Variants of an antibody Fv against a thioredoxin domain-containing protein from Bacillota

Target, a thioredoxin domain-containing protein: MEYVTTLEELEEKITDNRLQAVFLTAKNCSVCTVDKPIVEKIATKYEFPTYIAEADKSPEIIGQLNAFSAPTIILYYEGKEIHRQAKIINFQEIEKRVRQVQENS

Starting Fv, numbered sequentially along each chain: VH: EVQLVQSGAEVKKPGASVKVSCKASGYTFIYNVIHWVRQAPGQGLEWIGGIIVDFGVTKYRRKFQGRVTMTADTSTSTVYMELSSLRSEDTAVYYCTRLHEDNDGVFFDYWGQGTLVTVSS VL: DVQVTQSPSSLSASVGDRVTITCRSSQSVRRYGNRNELSWYLHKPGKAPQLLIYGVSTRASGVPDRFSGSGSGTDFTLTISSLQPEDFATYYCLQNWRMIFTFGQGTKVEIK

Here is the predicted structure of the unmutated complex.
């Protein structure tokens, strides 16, 4: 995963016209620690870029994404949000959504 | 059952500080997002700021920046709002409230009972 | 900070009336998604505020269906289709933008 720290940096990344994910973490988030390698495995398996933002270092990103919980994963396609989950992430539904997008592109 | 219980009324002089507590129960505090809203006499609701306990992140309305500090004590499931350099216009009822989100949006679902802070010479 | 203006600031109405309150922001607050972050609250003296509508149009649990919300961009509306005696209160819209939350100045609904 590639770390992003500023809102401008994030905006430049998510304007790509392919599938992308943003993963929001926080300091001292044990669920985030467990979920991070799962996100990385899915991103590798389906070959799409992922970006990680640390909530304590990037408060402008939290506000812009309306993400008030960690972990949060957001899927973007063609610069637009197509799916999100927060707190307890159902990774089977994430994979399903990824397959749907890639099969239709 | 979600409850937010605030500390009692305070009477302060101009230039002093006040620290209001908000004890949360009925949900896991680690996912606690608490905001503070006040209403001065004859005025509307005014958002002050919030703390995302899990993130260790605070955000304040610009007019309060430098005078307000929000902190949390996870061992007691309590959030604190401290407002310094008090003025008479800070006289208000102060509410803590929980921010929650679902697929449709972000909202304040549970509110404390309010704490009257009176600033008078 | 986003400025939020409610209209009217007060109104007088009778039980059974249709009431419409508008909320206008100084700029659109939607980026990176399709969610508008606007909610409506009811506030009575001596009580904590009560959530009515969030996400522009979603009624909170237990809120009667006479309350509805609509709008997009910068213009939003709360409608009470048939005013009841318990609905005489002050109403506030609330928007968030970049972790900043802004209430409208309020609309007091009074008995005629």
């Amino acid at each position: 995963m590639e770390y992003v720290t500023t809102l401008e940096e994030l905006e430049e990344k998510i304007t790509d016209n392919r599938l992308q994910a943003v993963f929001l973490t926080a300091k001292n988030c044990s669920v985030c620690t467990v979920d991070k390698p799962i996100v990385e495995k899915i991103a590798t398996k389906y070959e799409f870029p992922t970006y990680i933002a640390e909530a304590d270092k990037s408060p402008e990103i939290i506000g812009q994404l309306n993400a008030f919980s960690a972990p949060t994963i957001i899927l973007y396609y063609e610069g637009k949000e197509i799916h999100r989950q927060a707190k307890i992430i159902n990774f089977q539904e994430i994979e399903k959504r990824v397959r749907q997008v890639q099969e239709n592109s | 059952e979600v409850q937010l219980v605030q500390s009692g009324a305070e009477v302060k002089k101009p230039g002093a500080s006040v620290k209001v507590s908000c004890k949360a129960s009925g949900y896991t505090f680690i996912y606690n997002v608490i905001h503070w809203v006040r209403q001065a006499p004859g005025q509307g609701l005014e958002w002050i700021g919030g703390i995302i306990v899990d993130f260790g992140v605070t955000k304040y309305r610009r007019k309060f920046q430098g005078r307000v500090t929000m902190t949390a004590d996870t061992s007691t499931s309590t959030v604190y709002m401290e407002l310094s350099s008090l003025r008479s216009e800070d006289t208000a009822v102060y509410y803590c409230t929980r921010l929650h989100e679902d697929n449709d949006g972000v909202f304040f679902d549970y509110w404390g009972q309010g704490t009257l802070v009176t600033v008078s010479s | 900070d986003v400025q939020v203006t409610q209209s009217p600031s007060s109104l007088s109405a009778s039980v059974g009336d249709r009431v419409t309150i508008t909320c206008r922001s100084s700029q659109s607050v939607r980026r990176y998604g399709n969610r508008n972050e606007l909610s409506w609250y009811l506030h009575k003296p001596g009580k904590a505020p009560q959530l009515l509508i969030y996400g522009v149009s979603t009624r909170a649990s237990g809120v009667p269906d006479r309350f509805s919300g609509s709008g997009s961009g910068t213009d939003f509306t709360l409608t009470i289709s048939s005013l009841q005696p318990e609905d005489f209160a002050t109403y506030y819209c609330l928007q968030n933008w970049r972790m900043i939350f802004t209430f409208g100045q309020g609309t007091k609904v009074e008995i005629k």

All structures and binding effects described here were computed, and none was measured.

Trial 1 introduced light-chain R31H and Y32H into the starting design, whose placement on the target was too uncertain to assign contacts. Predicted binding went up, and this variant became the baseline, the best design so far. The Fv took a defined position, with light-chain H31 against target N66 and light-chain H32 against target Y76. The effects of the two replacements could not be separated.

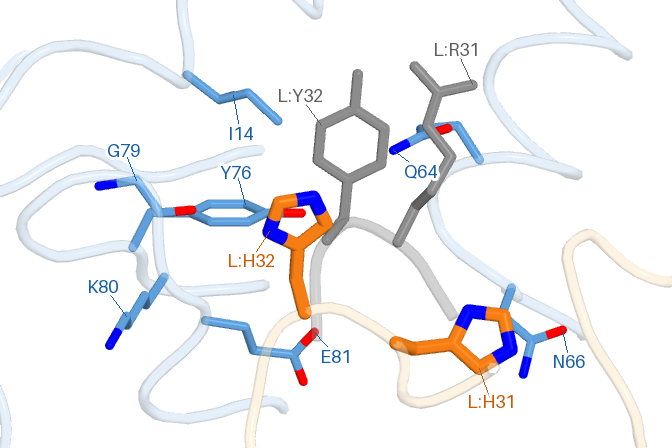
Light-chain R31H and Y32H near target Q64, N66, Y76 and E81, with old side chains gray, new ones orange and target residues blue. Dashes in these pictures mark polar contacts in a single prediction; only those that persist from model to model count as bonds in the text.

Trial 2 made heavy-chain F55G, removing a CDR-H2 ring that lay against target L24, A26, A55, I62, F68, S69 and A70. The replacement left predicted binding about as it was, and the baseline was retained. The glycine only grazed target K27, N28 and C29. However, the Fv shifted, bringing heavy-chain Y27 onto target I88 and heavy-chain Y31 onto target V31 and I88, which may have offset the loss.

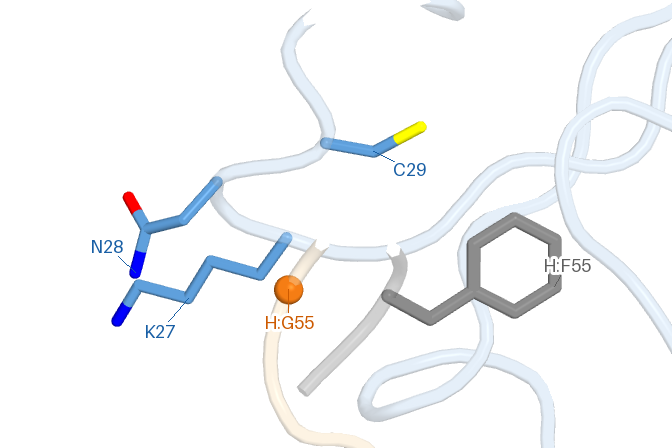
Heavy-chain F55G near target K27, N28 and C29, with the old binder overlaid on the new pose.

Trial 3 made heavy-chain H100D in CDR-H3, where the histidine had no consistent target contact. The computed verdict on binding was an improvement, and the replacement entered the baseline. The aspartate formed a salt bridge with target K87, the likely source of the gain. Heavy-chain E101 also settled against target A86, and light-chain R35 against target R84.

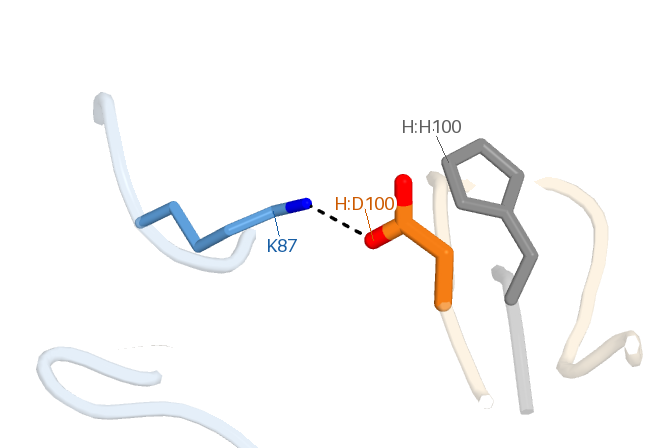
Heavy-chain H100D with target K87.

Trial 4 made heavy-chain D100S, replacing the partner of target K87. Predicted binding went down. The serine held no lasting contact, and neighboring interactions rearranged, suggesting that a small polar group could not stand in for the negative charge.

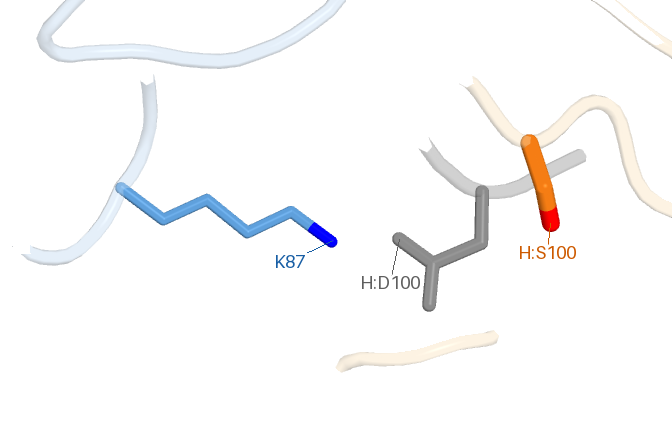
Heavy-chain D100S with target K87.

Trial 5 made heavy-chain E101K. The glutamate had hydrogen-bonded to the backbone of target F68 and S69 and to the S69 side chain, while resting on target A86. The replacement greatly weakened predicted binding. The Fv could no longer be placed reliably, probably because lysine cannot accept the hydrogen bonds that the carboxylate did and would bring positive charge near target K87.

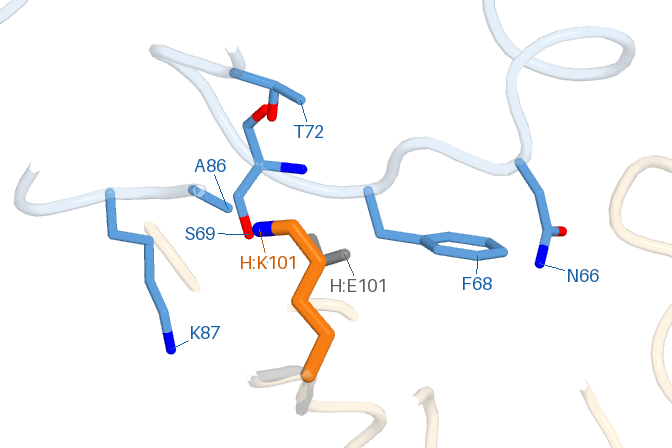
Heavy-chain E101K overlaid on the earlier pose, near target F68, S69, A86 and K87.

Trial 6 made light-chain E37N at a CDR-L1 position that only brushed target N66. Binding was predicted to worsen. The asparagine packed against target N66, but heavy-chain Y31 and E101 lost their packing on target K87 and A86, respectively, and light-chain H32 lost a backbone hydrogen bond with target E81. These losses may have outweighed the closer local fit.

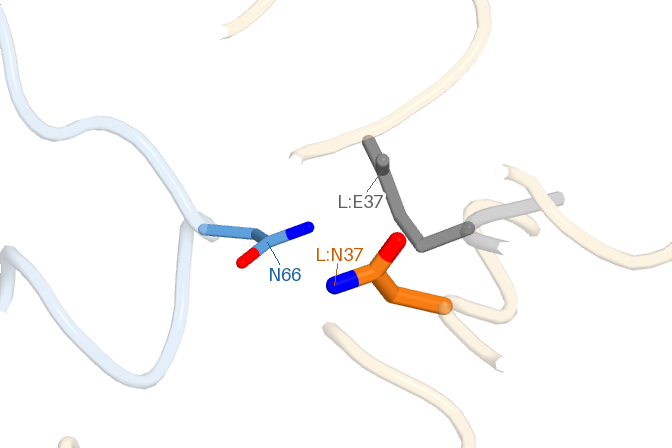
Light-chain E37N with target N66.

Trial 7 combined light-chain G33N and N96Q. The glycine had lightly touched target E81, and the asparagine, in CDR-L3, had hydrogen-bonded to target N66. Modelled binding fell. Light-chain N33 lay against target E81, and light-chain Q96 kept the bond to target N66 while adding one to the backbone of target G63. However, the bonds from heavy-chain E101 to the target S69 side chain and from light-chain H32 to target E81 disappeared, perhaps because the larger residues displaced other parts of the interface.

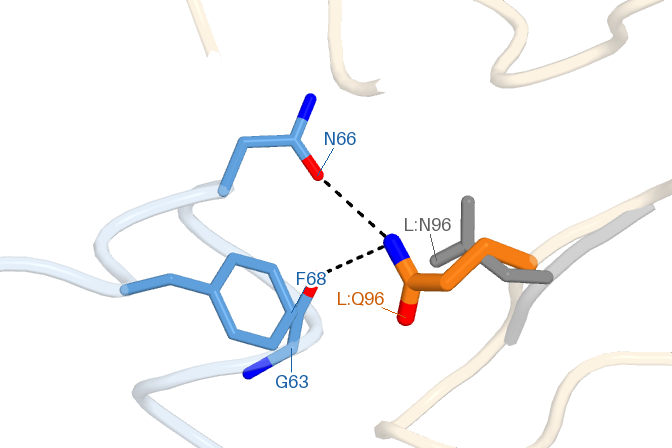
Light-chain N96Q near target G63, N66 and F68, with the old binder overlaid on the new pose.

Trial 8 paired light-chain E37N and N96V, changing residues that had respectively grazed and hydrogen-bonded to target N66. The pair weakened predicted binding. Light-chain N37 took over the hydrogen bond, while light-chain V96 scarcely reached target N66 and F68, and heavy-chain I52 came away from target F68. The backbone bond between light-chain H32 and target E81 was again lost, a possible cost shared with trials 6 and 7.

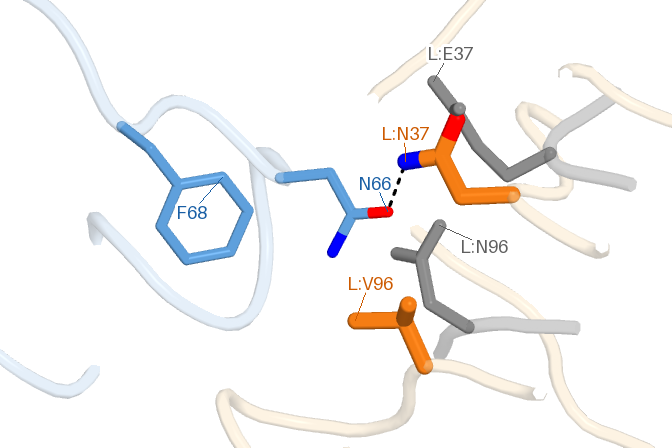
Light-chain E37N and N96V with target N66 and F68.

Trial 9 made heavy-chain V57F in CDR-H2, where valine had only marginal contact with target A55, P59 and I62. Binding was computed to improve, and the replacement joined the baseline. The ring packed against target P59 and I62, apparently covering a nonpolar helical surface that valine had hardly reached. Light-chain R98 also gained packing on target Q64, and light-chain M99 on target N66 and A67.

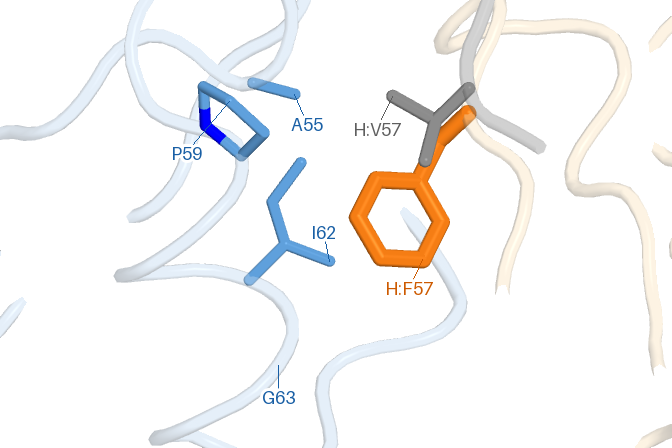
Heavy-chain V57F with target A55, P59, I62 and G63.

Trial 10 combined heavy-chain D100E and V106M. The aspartate had paired with target K87, and the valine had rested on target F68. Predicted binding dropped steeply, and no dependable arrangement of the complex emerged. Charge and hydrophobicity were conserved, so the extra length of either side chain, or both, may have been responsible.

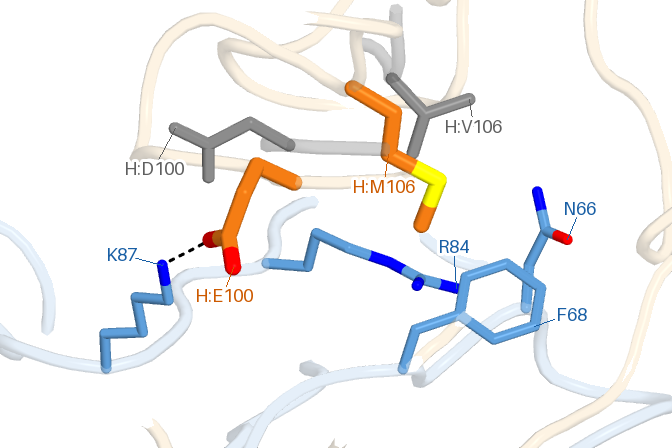
Heavy-chain D100E and V106M with target N66, F68, R84 and K87.

Trial 11 made heavy-chain E101Y, replacing the glutamate that bonded to target S69 and lay on target A86. This sharply weakened modelled binding. The tyrosine packed against target N66 and F68 instead, and contacts elsewhere were reshuffled, with light-chain M99 losing a backbone hydrogen bond to target N66. Together with trial 5, this suggested that the site favored a carboxylate beside target S69.

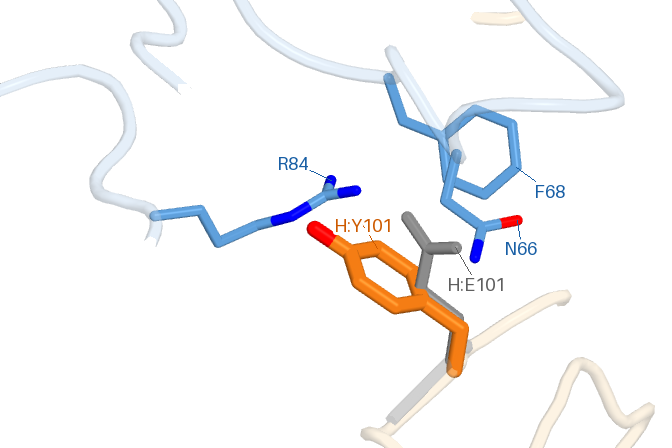
Heavy-chain E101Y near target N66, F68 and R84, with the old binder overlaid on the new pose.

Trial 12 combined heavy-chain F57D and light-chain H31D. The phenylalanine had covered target P59 and I62, and the histidine had skimmed target Q64. The predicted verdict on binding was far worse, and the Fv had no well-defined position. A charge on the nonpolar patch was a plausible cause, although the light-chain replacement could also have contributed.

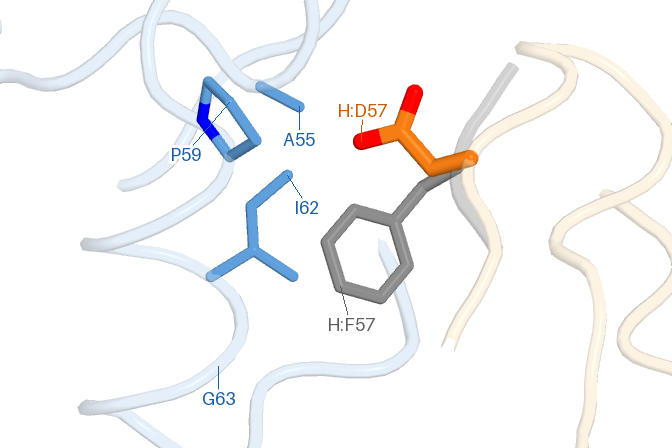
Heavy-chain F57D overlaid on the earlier pose, near target A55, P59, I62 and G63.

Trial 13 made heavy-chain L99F and V106L, enlarging two CDR-H3 residues that lay against target F68. Expected binding went down markedly, and the complex could not be modelled with confidence. The space around the target ring may have been too tight for one or both larger side chains.

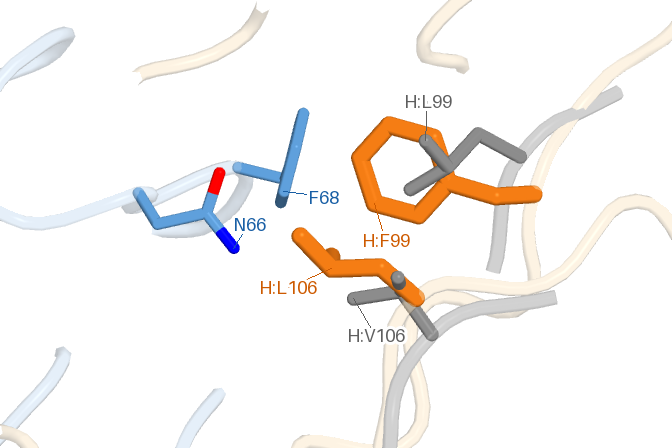
Heavy-chain L99F and V106L overlaid on the earlier pose, near target N66 and F68.

Trial 14 combined heavy-chain L99I and light-chain F101Y, again at residues packed against target F68. The replacements weakened predicted binding. The isoleucine kept its contact, but the tyrosine barely reached the ring. The Fv shifted, and the salt bridge with target K87 passed from heavy-chain D100 to D102. Altered branching or the added hydroxyl may have disturbed the hydrophobic cluster.

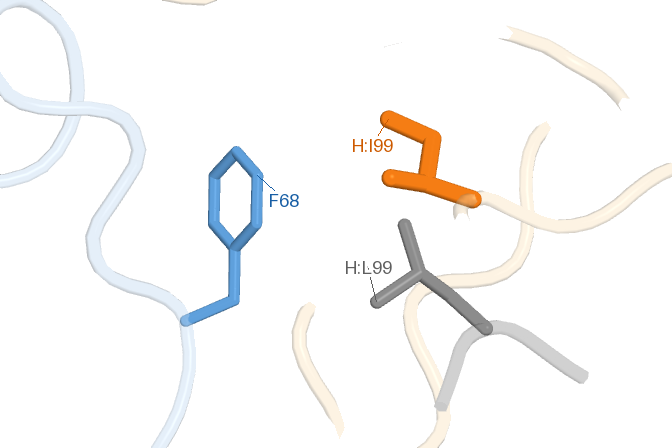
Heavy-chain L99I with target F68.

Trial 15 combined heavy-chain F55W and V106I. The phenylalanine had occupied the site lined by target L24, A26, A55, I62 and F68 to A70, and the valine had touched target F68. Binding was predicted to worsen. The isoleucine stayed on target F68, but the tryptophan retained only target A26, A55, S69 and A70, and light-chain R98 and M99 lost the packing gained in trial 9. Added bulk at either position may have loosened the fit.

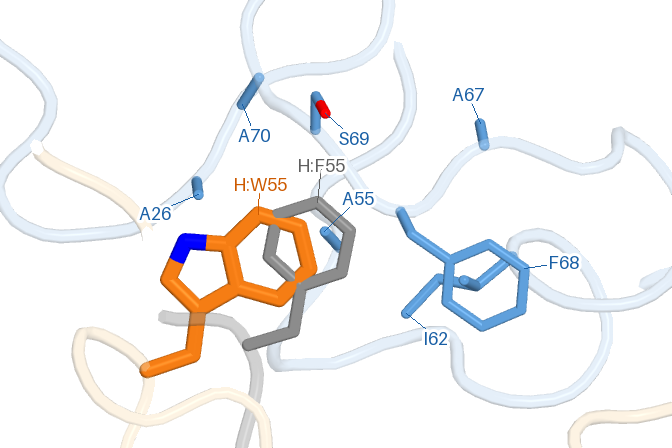
Heavy-chain F55W with target A26, A55, I62, F68, S69 and A70.

Trial 16 combined light-chain H31L and V56A. The histidine had made only glancing contact with target Q64, and the valine, in CDR-L2, had no persistent contact. Predicted binding rose, and both replacements entered the baseline. The leucine lay against target E81 and R84, probably along their aliphatic portions, and light-chain H32 packed against target E81 and I82, although light-chain N96 lost its bond to target N66. The alanine made no steady contact, so the leucine was the likelier contributor, but neither was tested alone.

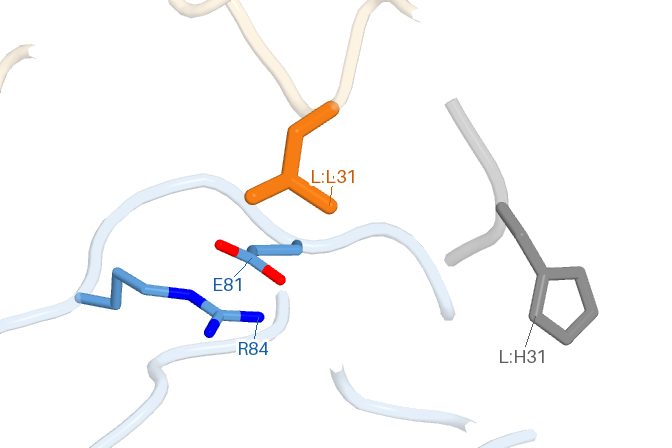
Light-chain H31L near target E81 and R84, with the old binder overlaid on the new pose.

Trial 17 combined heavy-chain F55W and light-chain H32L. The phenylalanine had contacted target A26, A55, I62 and F68 to A70, and the histidine had lain along target E81, I82 and H83. The pair weakened computed binding. The tryptophan kept the same partners, whereas the leucine moved to target L10, I14, L65 and Y76 and formed a backbone bond with target Q64. Heavy-chain F57 lost contact with target I62, and light-chain L31 with target R84. Leaving the target strand may have been costly, though the tryptophan could not be excluded as a cause.

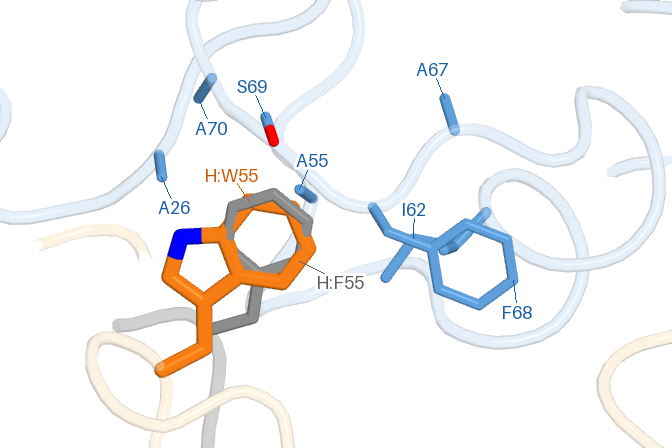
Heavy-chain F55W with target A26, A55, I62 and A67 to A70.

Trial 18 made heavy-chain F57I, replacing the ring on target P59 and I62. The computed verdict on binding was much worse. The isoleucine still touched both residues, and the only loss elsewhere was the packing of light-chain M99 on target N66. The contacts did not explain so large an effect.

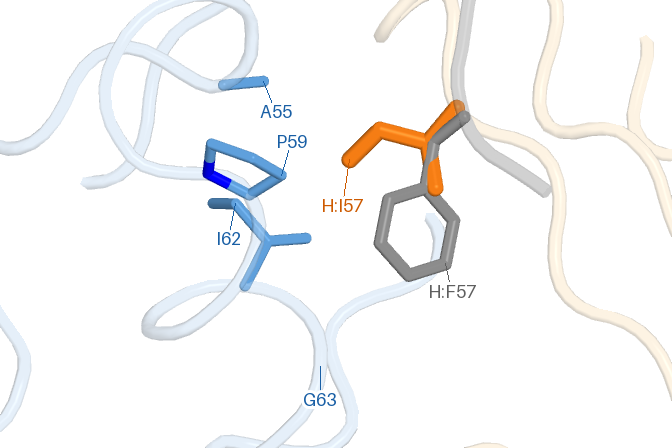
Heavy-chain F57I with target A55, P59, I62 and G63.

The best design was that of trial 16, which differed from the start by heavy-chain V57F and H100D and light-chain R31L, Y32H and V56A. Its predicted binding was far better than that of the start, and its interface was modelled with moderate confidence.

Final Fv: VH: EVQLVQSGAEVKKPGASVKVSCKASGYTFIYNVIHWVRQAPGQGLEWIGGIIVDFGFTKYRRKFQGRVTMTADTSTSTVYMELSSLRSEDTAVYYCTRLDEDNDGVFFDYWGQGTLVTVSS VL: DVQVTQSPSSLSASVGDRVTITCRSSQSVRLHGNRNELSWYLHKPGKAPQLLIYGASTRASGVPDRFSGSGSGTDFTLTISSLQPEDFATYYCLQNWRMIFTFGQGTKVEIK

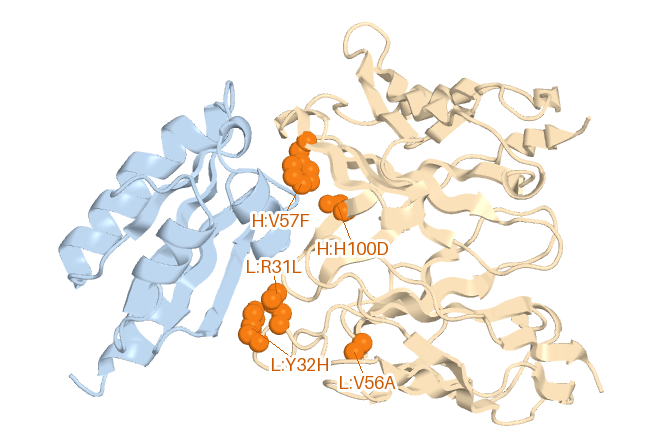
The whole final complex, with the target pale blue, the binder pale orange and side chains that differ from the start as orange spheres.

Overall, the predictions favored a close hydrophobic fit around target F68, supplied by heavy-chain I52, F55, L99 and V106 and light-chain M99 and F101. Beside it they favored acidic residues, with aspartate at heavy-chain position 100 for target K87 and glutamate at heavy-chain position 101 for target S69. Phenylalanine was the best residue tried at heavy-chain position 57, over target P59 and I62. Light-chain L31 and H32 covered the target strand from E81 to R84, while light-chain R98 and M99 hydrogen-bonded to target Q64 and N66, respectively.

The predictions disfavored removing either acidic side chain, placing a beta-branched residue at heavy-chain position 57, and replacing light-chain E37 with asparagine. Every variant that enlarged a residue around target F68 also fared worse, although each carried two replacements. Contacts alone were an imperfect guide: heavy-chain F55 could be removed from an early baseline at little predicted cost, and new local contacts often failed to help when established ones were lost elsewhere.